# A nanobody against a ribosomal subunit interface protein

The binder covers the face and edge of a β-sheet, together with part of an adjacent helix, on a ribosomal subunit interface protein from the Bacteroidota/Chlorobiota group. Nothing here is measured at the bench: the structures and all changes in binding are model predictions.

Target sequence: MTTEVTFRHFDAKKHPTLHDMALESADKFTQYHSTILSTHVEFTNEPEEKVVEFRVNANGKVVVASDNTDDFKKSLAGAEDKMIRQLKKLKTKTNNHDHERFAPETDKPEF

Starting nanobody: DVQLVESGGGLVNPGGSLRLSCAASGRTSRIKVTGWFRQAPGKEREFVVAIFRDGSTDDAVSLEGRFTISRDNAKNTVYLQINSLRPEDTAVYYCASFGGPGVKIVNDPSDYDYWGQGTLVTVSS

In silico complex, binder last:
Amino acid sequence: MTTEVTFRHFDAKKHPTLHDMALESADKFTQYHSTILSTHVEFTNEPEEKVVEFRVNANGKVVVASDNTDDFKKSLAGAEDKMIRQLKKLKTKTNNHDHERFAPETDKPEF
Amino acid sequence: DVQLVESGGGLVNPGGSLRLSCAASGRTSRIKVTGWFRQAPGKEREFVVAIFRDGSTDDAVSLEGRFTISRDNAKNTVYLQINSLRPEDTAVYYCASFGGPGVKIVNDPSDYDYWGQGTLVTVSS
Repeated sequence: MTTEVTFRHFDAKKHPTLHDMALESADKFTQYHSTILSTHVEFTNEPEEKVVEFRVNANGKVVVASDNTDDFKKSLAGAEDKMIRQLKKLKTKTNNHDHERFAPETDKPEF
Repeated sequence: DVQLVESGGGLVNPGGSLRLSCAASGRTSRIKVTGWFRQAPGKEREFVVAIFRDGSTDDAVSLEGRFTISRDNAKNTVYLQINSLRPEDTAVYYCASFGGPGVKIVNDPSDYDYWGQGTLVTVSS
């Protein structure tokens, strides 16, 4: 597994804890899916919002989860929660038996 | 909002190459991901390749690297280079995009907000 952390529109040295927090989030993702090939974390400083985006390759399925608030730590926590929820959904589908159709409450329409 | 128009499809011989274009117009600054999908007759739409805002890409492993995506930001156009064409590559090719916050699965066509009309690629057998 590889993890990449990038910062847009600000100097990462002025926010030294964000890099380590991003690495901690990436490590957490491996607890919720058996095959994490890569994680990319991007912090973006915009005039009105602090954006955090995770891009995770879970065994060939690439998931993007993001959040934007007035604080990078809040945005990180929000994006992390969204990613963990999605990874849990992917793990459940992978481990589910073929006998039962996927539950109709999936977020995506079947047709 | 965003309009996507594919072009460049046509009839090609096996082993040949083709470049498809996806021109974007409208509120294109909101696009985070642009991807290519294809749909062969009688089959479901399948993921081919995507390009992210930072220029990195993700492609379907089953296509063995024969499909390369690139972008010209000045023209708001994304390209799909298809090499070593095979009869099984015959399909309607679609470009699609999404943006905004939340959770999206890049390989899942149902997560894409905007779609082009499609361009037909036929590889003679």

Numbering runs sequentially along each chain and follows no antibody scheme. In the starting complex, the binder's CDR3 pairs backbone to backbone with the target strand from V62 to S66 and reaches helix residues K82 and Q86. CDR2 lies over target R55 and V62, and K32 of CDR1 forms a salt bridge with target E53. Each round modifies the running best and is compared with it.

## The CDR3 strand and the sheet face

Round 1 tests K104Y in CDR3, where the lysine's backbone hydrogen-bonds to that of target V64. The variant ranks lower. Tyrosine keeps the same bond, so the contacts leave the loss unexplained.

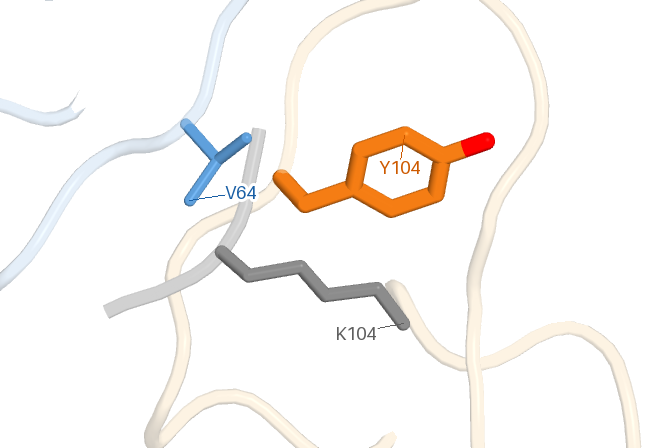
K104Y beside target V64, with the old side chain in gray, the new one in orange and target residues in blue. In every panel, a dashed line is a polar contact in that particular model; some don't hold up in repeat predictions, and the text doesn't count them.

Round 2 makes V106F. This valine both pairs with the backbone of target V62 and packs against it. The result is a large predicted loss, and the model cannot place the binder with confidence. A phenyl ring is probably too big for a spot where the two chains lie so close.

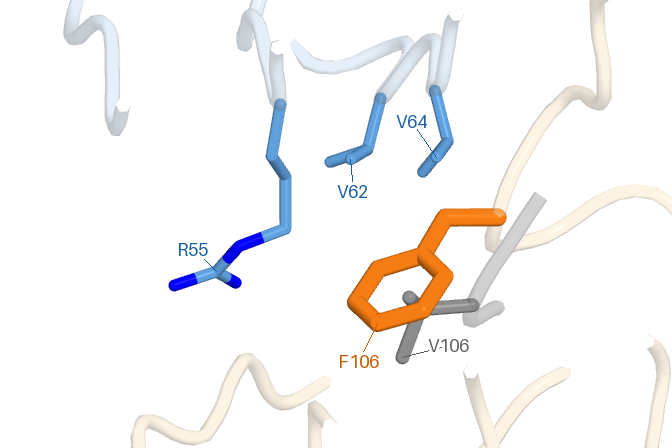
V106F with target R55, V62 and V64.

Round 3 combines F52Q+G102Q. In CDR2, F52 rests on target R55 and V62, while G102 in CDR3 hydrogen-bonds through its backbone to target S66. The pair ranks lower. Q52 reaches R55 but not V62, and Q102 gives up S66 and only grazes V64, although binder D58 picks up a salt bridge to R55. Either substitution could be responsible, since each gives up a contact.

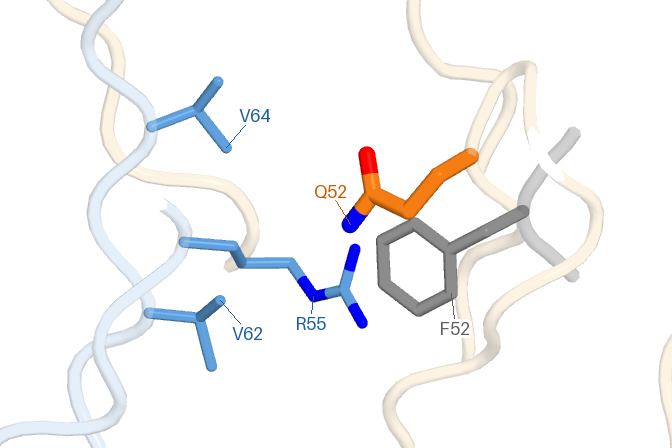
F52Q with target R55, V62 and V64.

Round 4 tries F52L+S110G, replacing the same ring over R55 and V62 along with a CDR3 serine that has no lasting target contact. It ranks far lower. L52 touches only R55, G110 stays clear of the target, and binder K32 loses its salt bridge to E53. Poorer coverage of V62 is a plausible cause, but a looser loop at G110 could contribute.

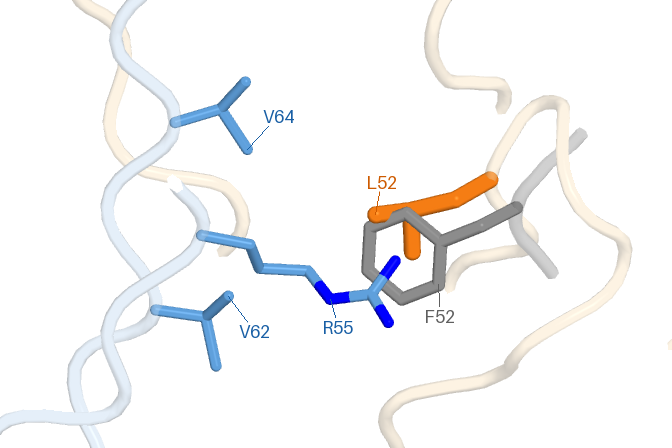
F52L with target R55, V62 and V64.

In round 5, P101G+K104Y changes a proline that brushes target S66 and N68, and the lysine paired with V64. A large predicted loss follows. G101 makes no stable contact, Y104 keeps the backbone bond and packs on V64, and the salt bridge from binder K32 to E53 disappears. The drop exceeds that of K104Y alone, suggesting that the rigid proline helps hold CDR3 in shape.

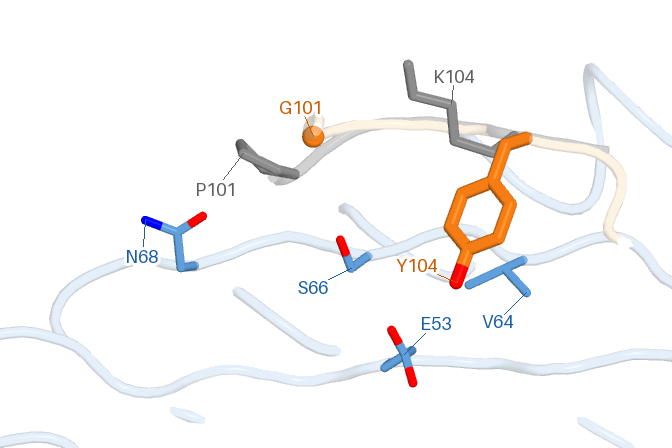
P101G+K104Y with target E53, V64, S66 and N68.

Round 6 introduces V103Y at a valine nestled between strand residue A65 and helix residues K82 and Q86 of the target. The design ranks far lower, with no reliable binding arrangement. The space between strand and helix likely cannot hold an aromatic ring.

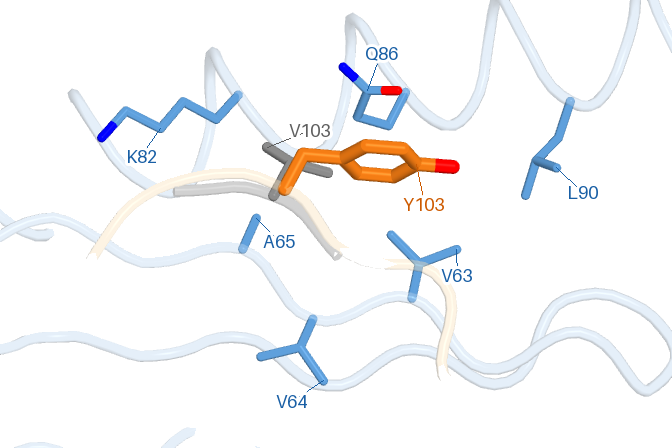
V103Y with target V63, V64, A65, K82, Q86 and L90.

## CDR2 over the sheet

Round 7 reverses a charge with D58K, at an aspartate that lies against target V62. This variant ranks higher and becomes the running best. K58 still packs on V62, and the binder shifts its position on the target. The long hydrocarbon stem of lysine may suit a valine neighbor better than a short carboxylate does, though the contacts alone do not establish why it helps.

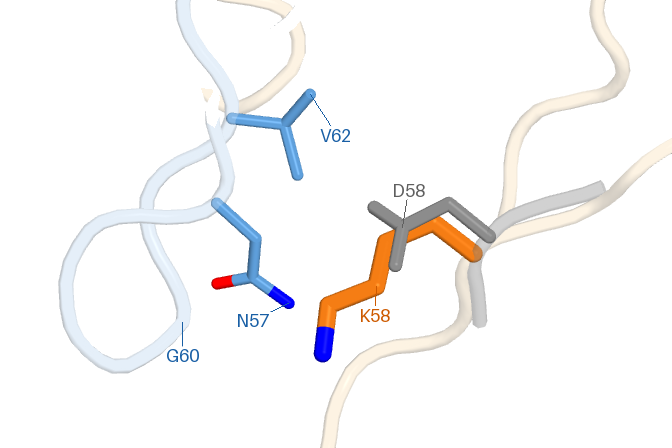
D58K with target N57, G60 and V62.

Round 8 applies D54S+F98T. Binder D54 forms a salt bridge with target R55, and F98 in CDR3 lightly touches V64. The predicted loss is large, and the placement of the binder becomes uncertain. Removing the charge partner of R55 could account for this, as could removing a ring that may support CDR3. The round cannot separate the two.

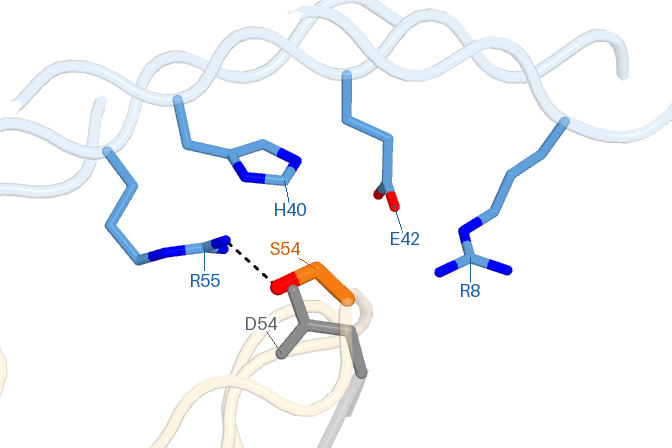
D54S with target R8, H40, E42 and R55.

## CDR3 along the strand edge and helix

Round 9 brings I105V+P109A. The isoleucine packs on target Q86, whereas the proline has no persistent contact with the target. Together they give a predicted gain, and both join K58 in the running best. V105 still meets Q86 and A109 remains out of contact. A smaller side chain beside the helix or a more relaxed loop might help, but neither substitution can be credited alone.

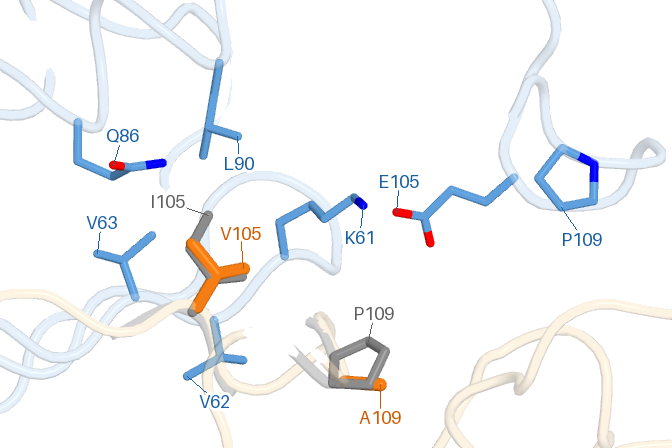
I105V+P109A with target K61, V62, V63, Q86, L90, E105 and P109.

Round 10 adds a methylene with V103I, at the valine that contacts target A65, K82 and Q86. The variant ranks far lower. I103 keeps the helix contacts but leaves A65, and binder D54 ends up near the like charge of target E42. Taken with V103Y, this suggests a tight site where even modest growth disturbs the fit.

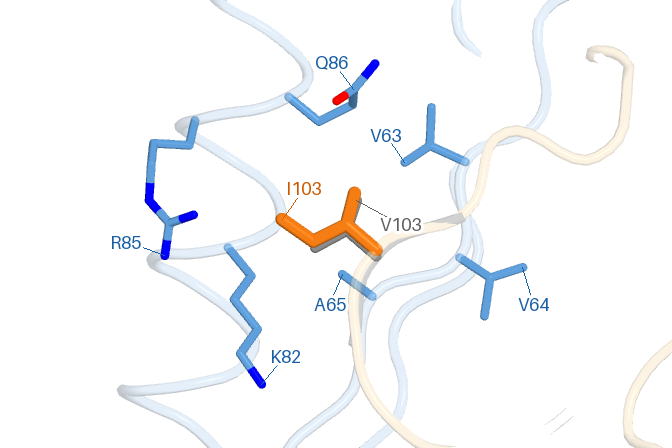
V103I with target V63, V64, A65, K82, R85 and Q86.

Round 11 makes V106T, swapping a methyl for a hydroxyl on the residue that pairs with and packs on target V62. This is a large predicted loss. T106 retains those contacts and adds a hydrogen bond to the V62 backbone, and binder F98 settles onto V64. However, G102 loses one of its links to target S66, and N107 stops packing on target K61. The position appears to need both the size of valine, which phenylalanine exceeds, and its nonpolar surface, which threonine reduces.

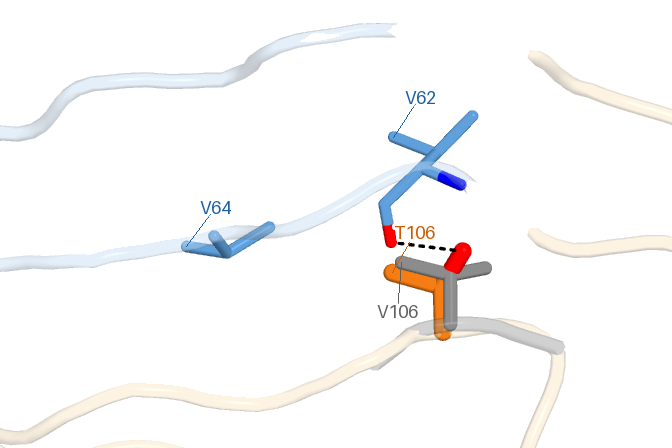
V106T with target V62 and V64.

## The R55 patch and the G60 loop

Round 12 tests F52S, taking the ring off target R55 and V62. The design ranks far lower and yields no trustworthy model of the complex. Serine is presumably too small and polar to cover this patch.

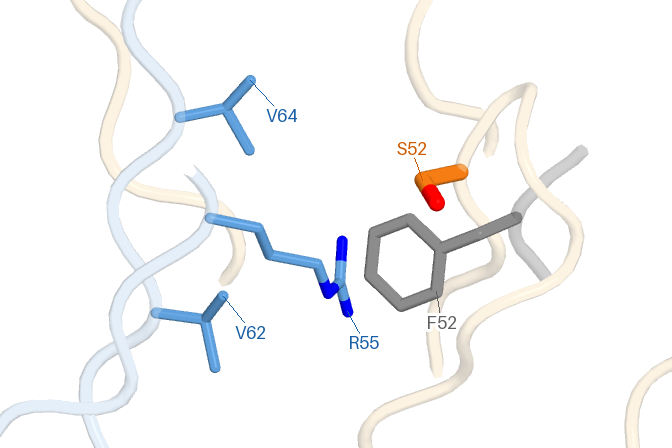
F52S with target R55, V62 and V64.

Round 13 tries F52L by itself at that same contact with R55 and V62. The outcome is a large predicted loss. L52 packs on R55 and on F111 at the target's C-terminus but misses V62. Binder S56 also loses its hydrogen bond to R55, and G102 loses a bond to S66. Leucine is thus enough to cause a drop like that of round 4, probably because it lacks the flat, broad surface that spans an arginine and a valine.

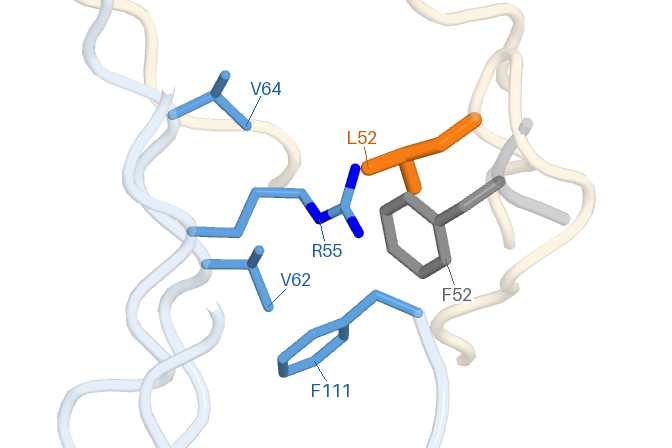
F52L with target R55, V62, V64 and F111.

Round 14 pairs R53D+N107W. Binder R53 sits close to the like charge of target R8, while N107 hydrogen-bonds to the backbone of target G60 and V62 and packs on K61. The pair ranks far lower, and the model finds no dependable docking position. Tryptophan may be too bulky to replace the amide, and aspartate may be repelled by acidic target residues such as E42. Their shares of the loss are unknown.

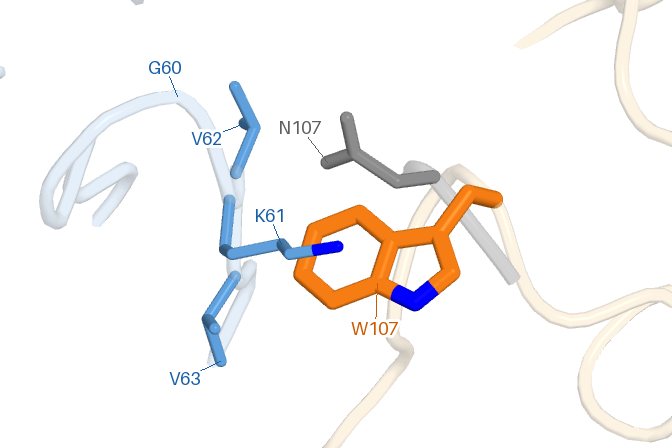
N107W with target G60, K61, V62 and V63.

In round 15, N107Q lengthens the amide side chain that meets target G60, K61 and V62. It ranks higher and is carried forward in the running best. Q107 keeps all of those interactions. Elsewhere, binder R53 gains a salt bridge to E42, K32 packs on E53 and F98 packs on V64, while G102 gives up a bond to S66 but retains its backbone pairing. The extra reach may let the binder settle better across the sheet without letting go of the loop.

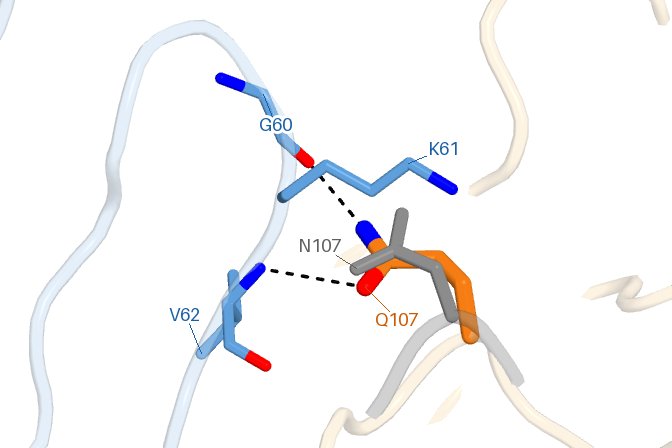
N107Q with target G60, K61 and V62.

## Around S66 and the charged side of the sheet

Round 16 places G102D at the glycine whose backbone pairs with target S66. The prediction is a loss. D102 preserves the pairing, and binder P101 and V103 gain contacts with target K82, but K32 no longer packs on E53. Glycine may allow a backbone shape or a close approach that a side chain hinders.

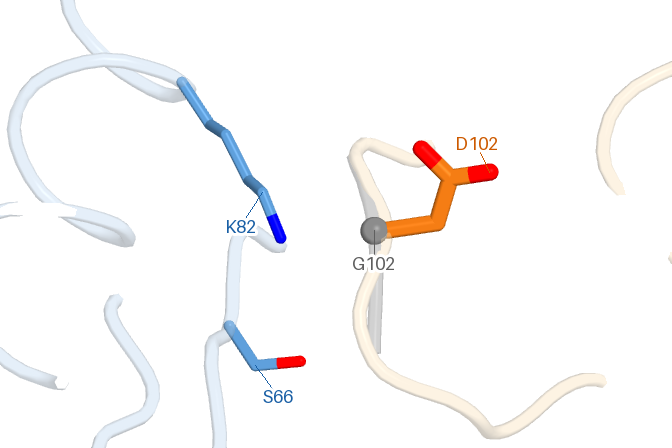
G102D with target S66 and K82.

Round 17 tests F52Y+R53M. F52 covers target R55 and V62, and R53 lies against target R8 while forming a salt bridge with E42. The ranking is essentially unchanged, so the running best stays. Y52 covers the same residues, M53 has no regular contact, and V103 gains packing on K82. Binder K32 loses its packing on E53 and its hydrogen bond to S66, and S56 loses its bond to R55. Tyrosine seems to supply the needed ring, and losing the E42 bridge may be offset by relief from repulsion by R8, though the substitutions could be masking each other.

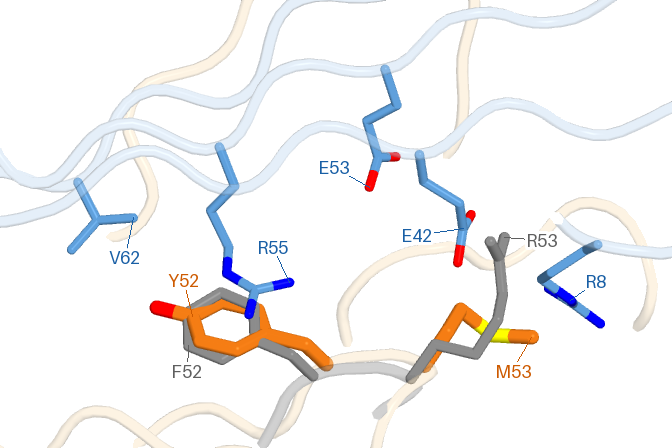
F52Y+R53M with target R8, E42, E53, R55 and V62.

Round 18 makes F98L+G102R, changing the ring on target V64 and the glycine paired with S66. It ranks far lower. L98 falls out of contact, and R102 loses S66 and merely skims V64. The binder shifts, separating its K32 from target E53 and its K58 from target G60. A long positive side chain near target K82 could be disruptive, as could the loss of the ring.

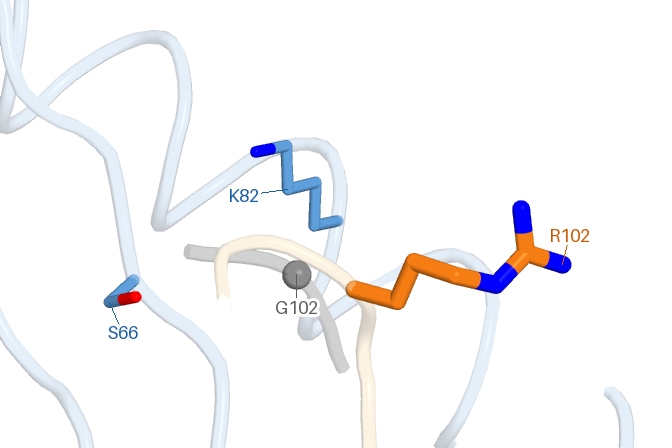
G102R with target S66 and K82.

Round 19 combines K58F+G102N. The lysine packs on target G60 and V62, and the glycine pairs with S66. There is a predicted loss. F58 touches only V62, and N102 keeps the backbone bond, while binder R53 loses its bridge to E42 and K32 its packing on E53. The result fits a preference for glycine at 102, but reduced contact at 58 may matter too.

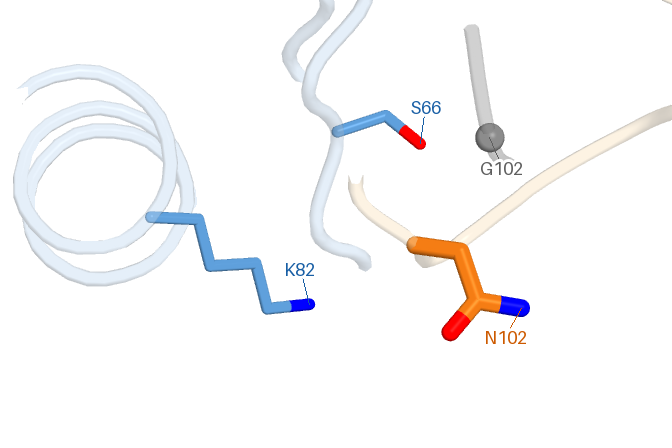
G102N with target S66 and K82.

## The complete interface

The best design overall comes from round 15 and carries D58K+I105V+P109A+N107Q. It ranks far higher than the starting nanobody, and its interface is predicted with confidence.

Final nanobody: DVQLVESGGGLVNPGGSLRLSCAASGRTSRIKVTGWFRQAPGKEREFVVAIFRDGSTKDAVSLEGRFTISRDNAKNTVYLQINSLRPEDTAVYYCASFGGPGVKVVQDASDYDYWGQGTLVTVSS

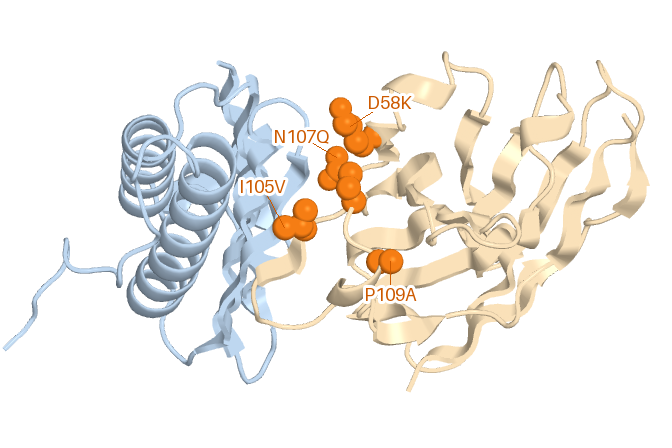
The final complex, with the target in pale blue, the binder in pale orange and side chains that differ from the start as orange spheres.

## What the target wants

The predictions favor a CDR3 that extends the target's sheet, with binder positions 102, 104 and 106 paired to target S66, V64 and V62. Valine is preferred at 103, between strand and helix, and at 106, against V62. Glycine fares best at 102, and lysine outranks tyrosine at 104. At 107, glutamine is the favored amide for reaching the backbone of G60 and V62. V105 and A109 are supported only as a pair.

On the sheet face, the predictions favor an aromatic ring at binder position 52 across target R55 and V62, and lysine over aspartate at 58. The best design also keeps D54 bridged to R55, K32 bridged to E53, F98 on V64 and P101 in the loop, though none of these is tested alone. The salt bridge from R53 appears dispensable, at least alongside Y52.

The changes to avoid, by these predictions, are extra bulk at 103 or 106, a hydroxyl at 106, a side chain at 102 and loss of the ring at 52. An added hydrogen bond or a single extra carbon can accompany a large predicted loss, so close fit along the strand edge seems to matter more than new contacts.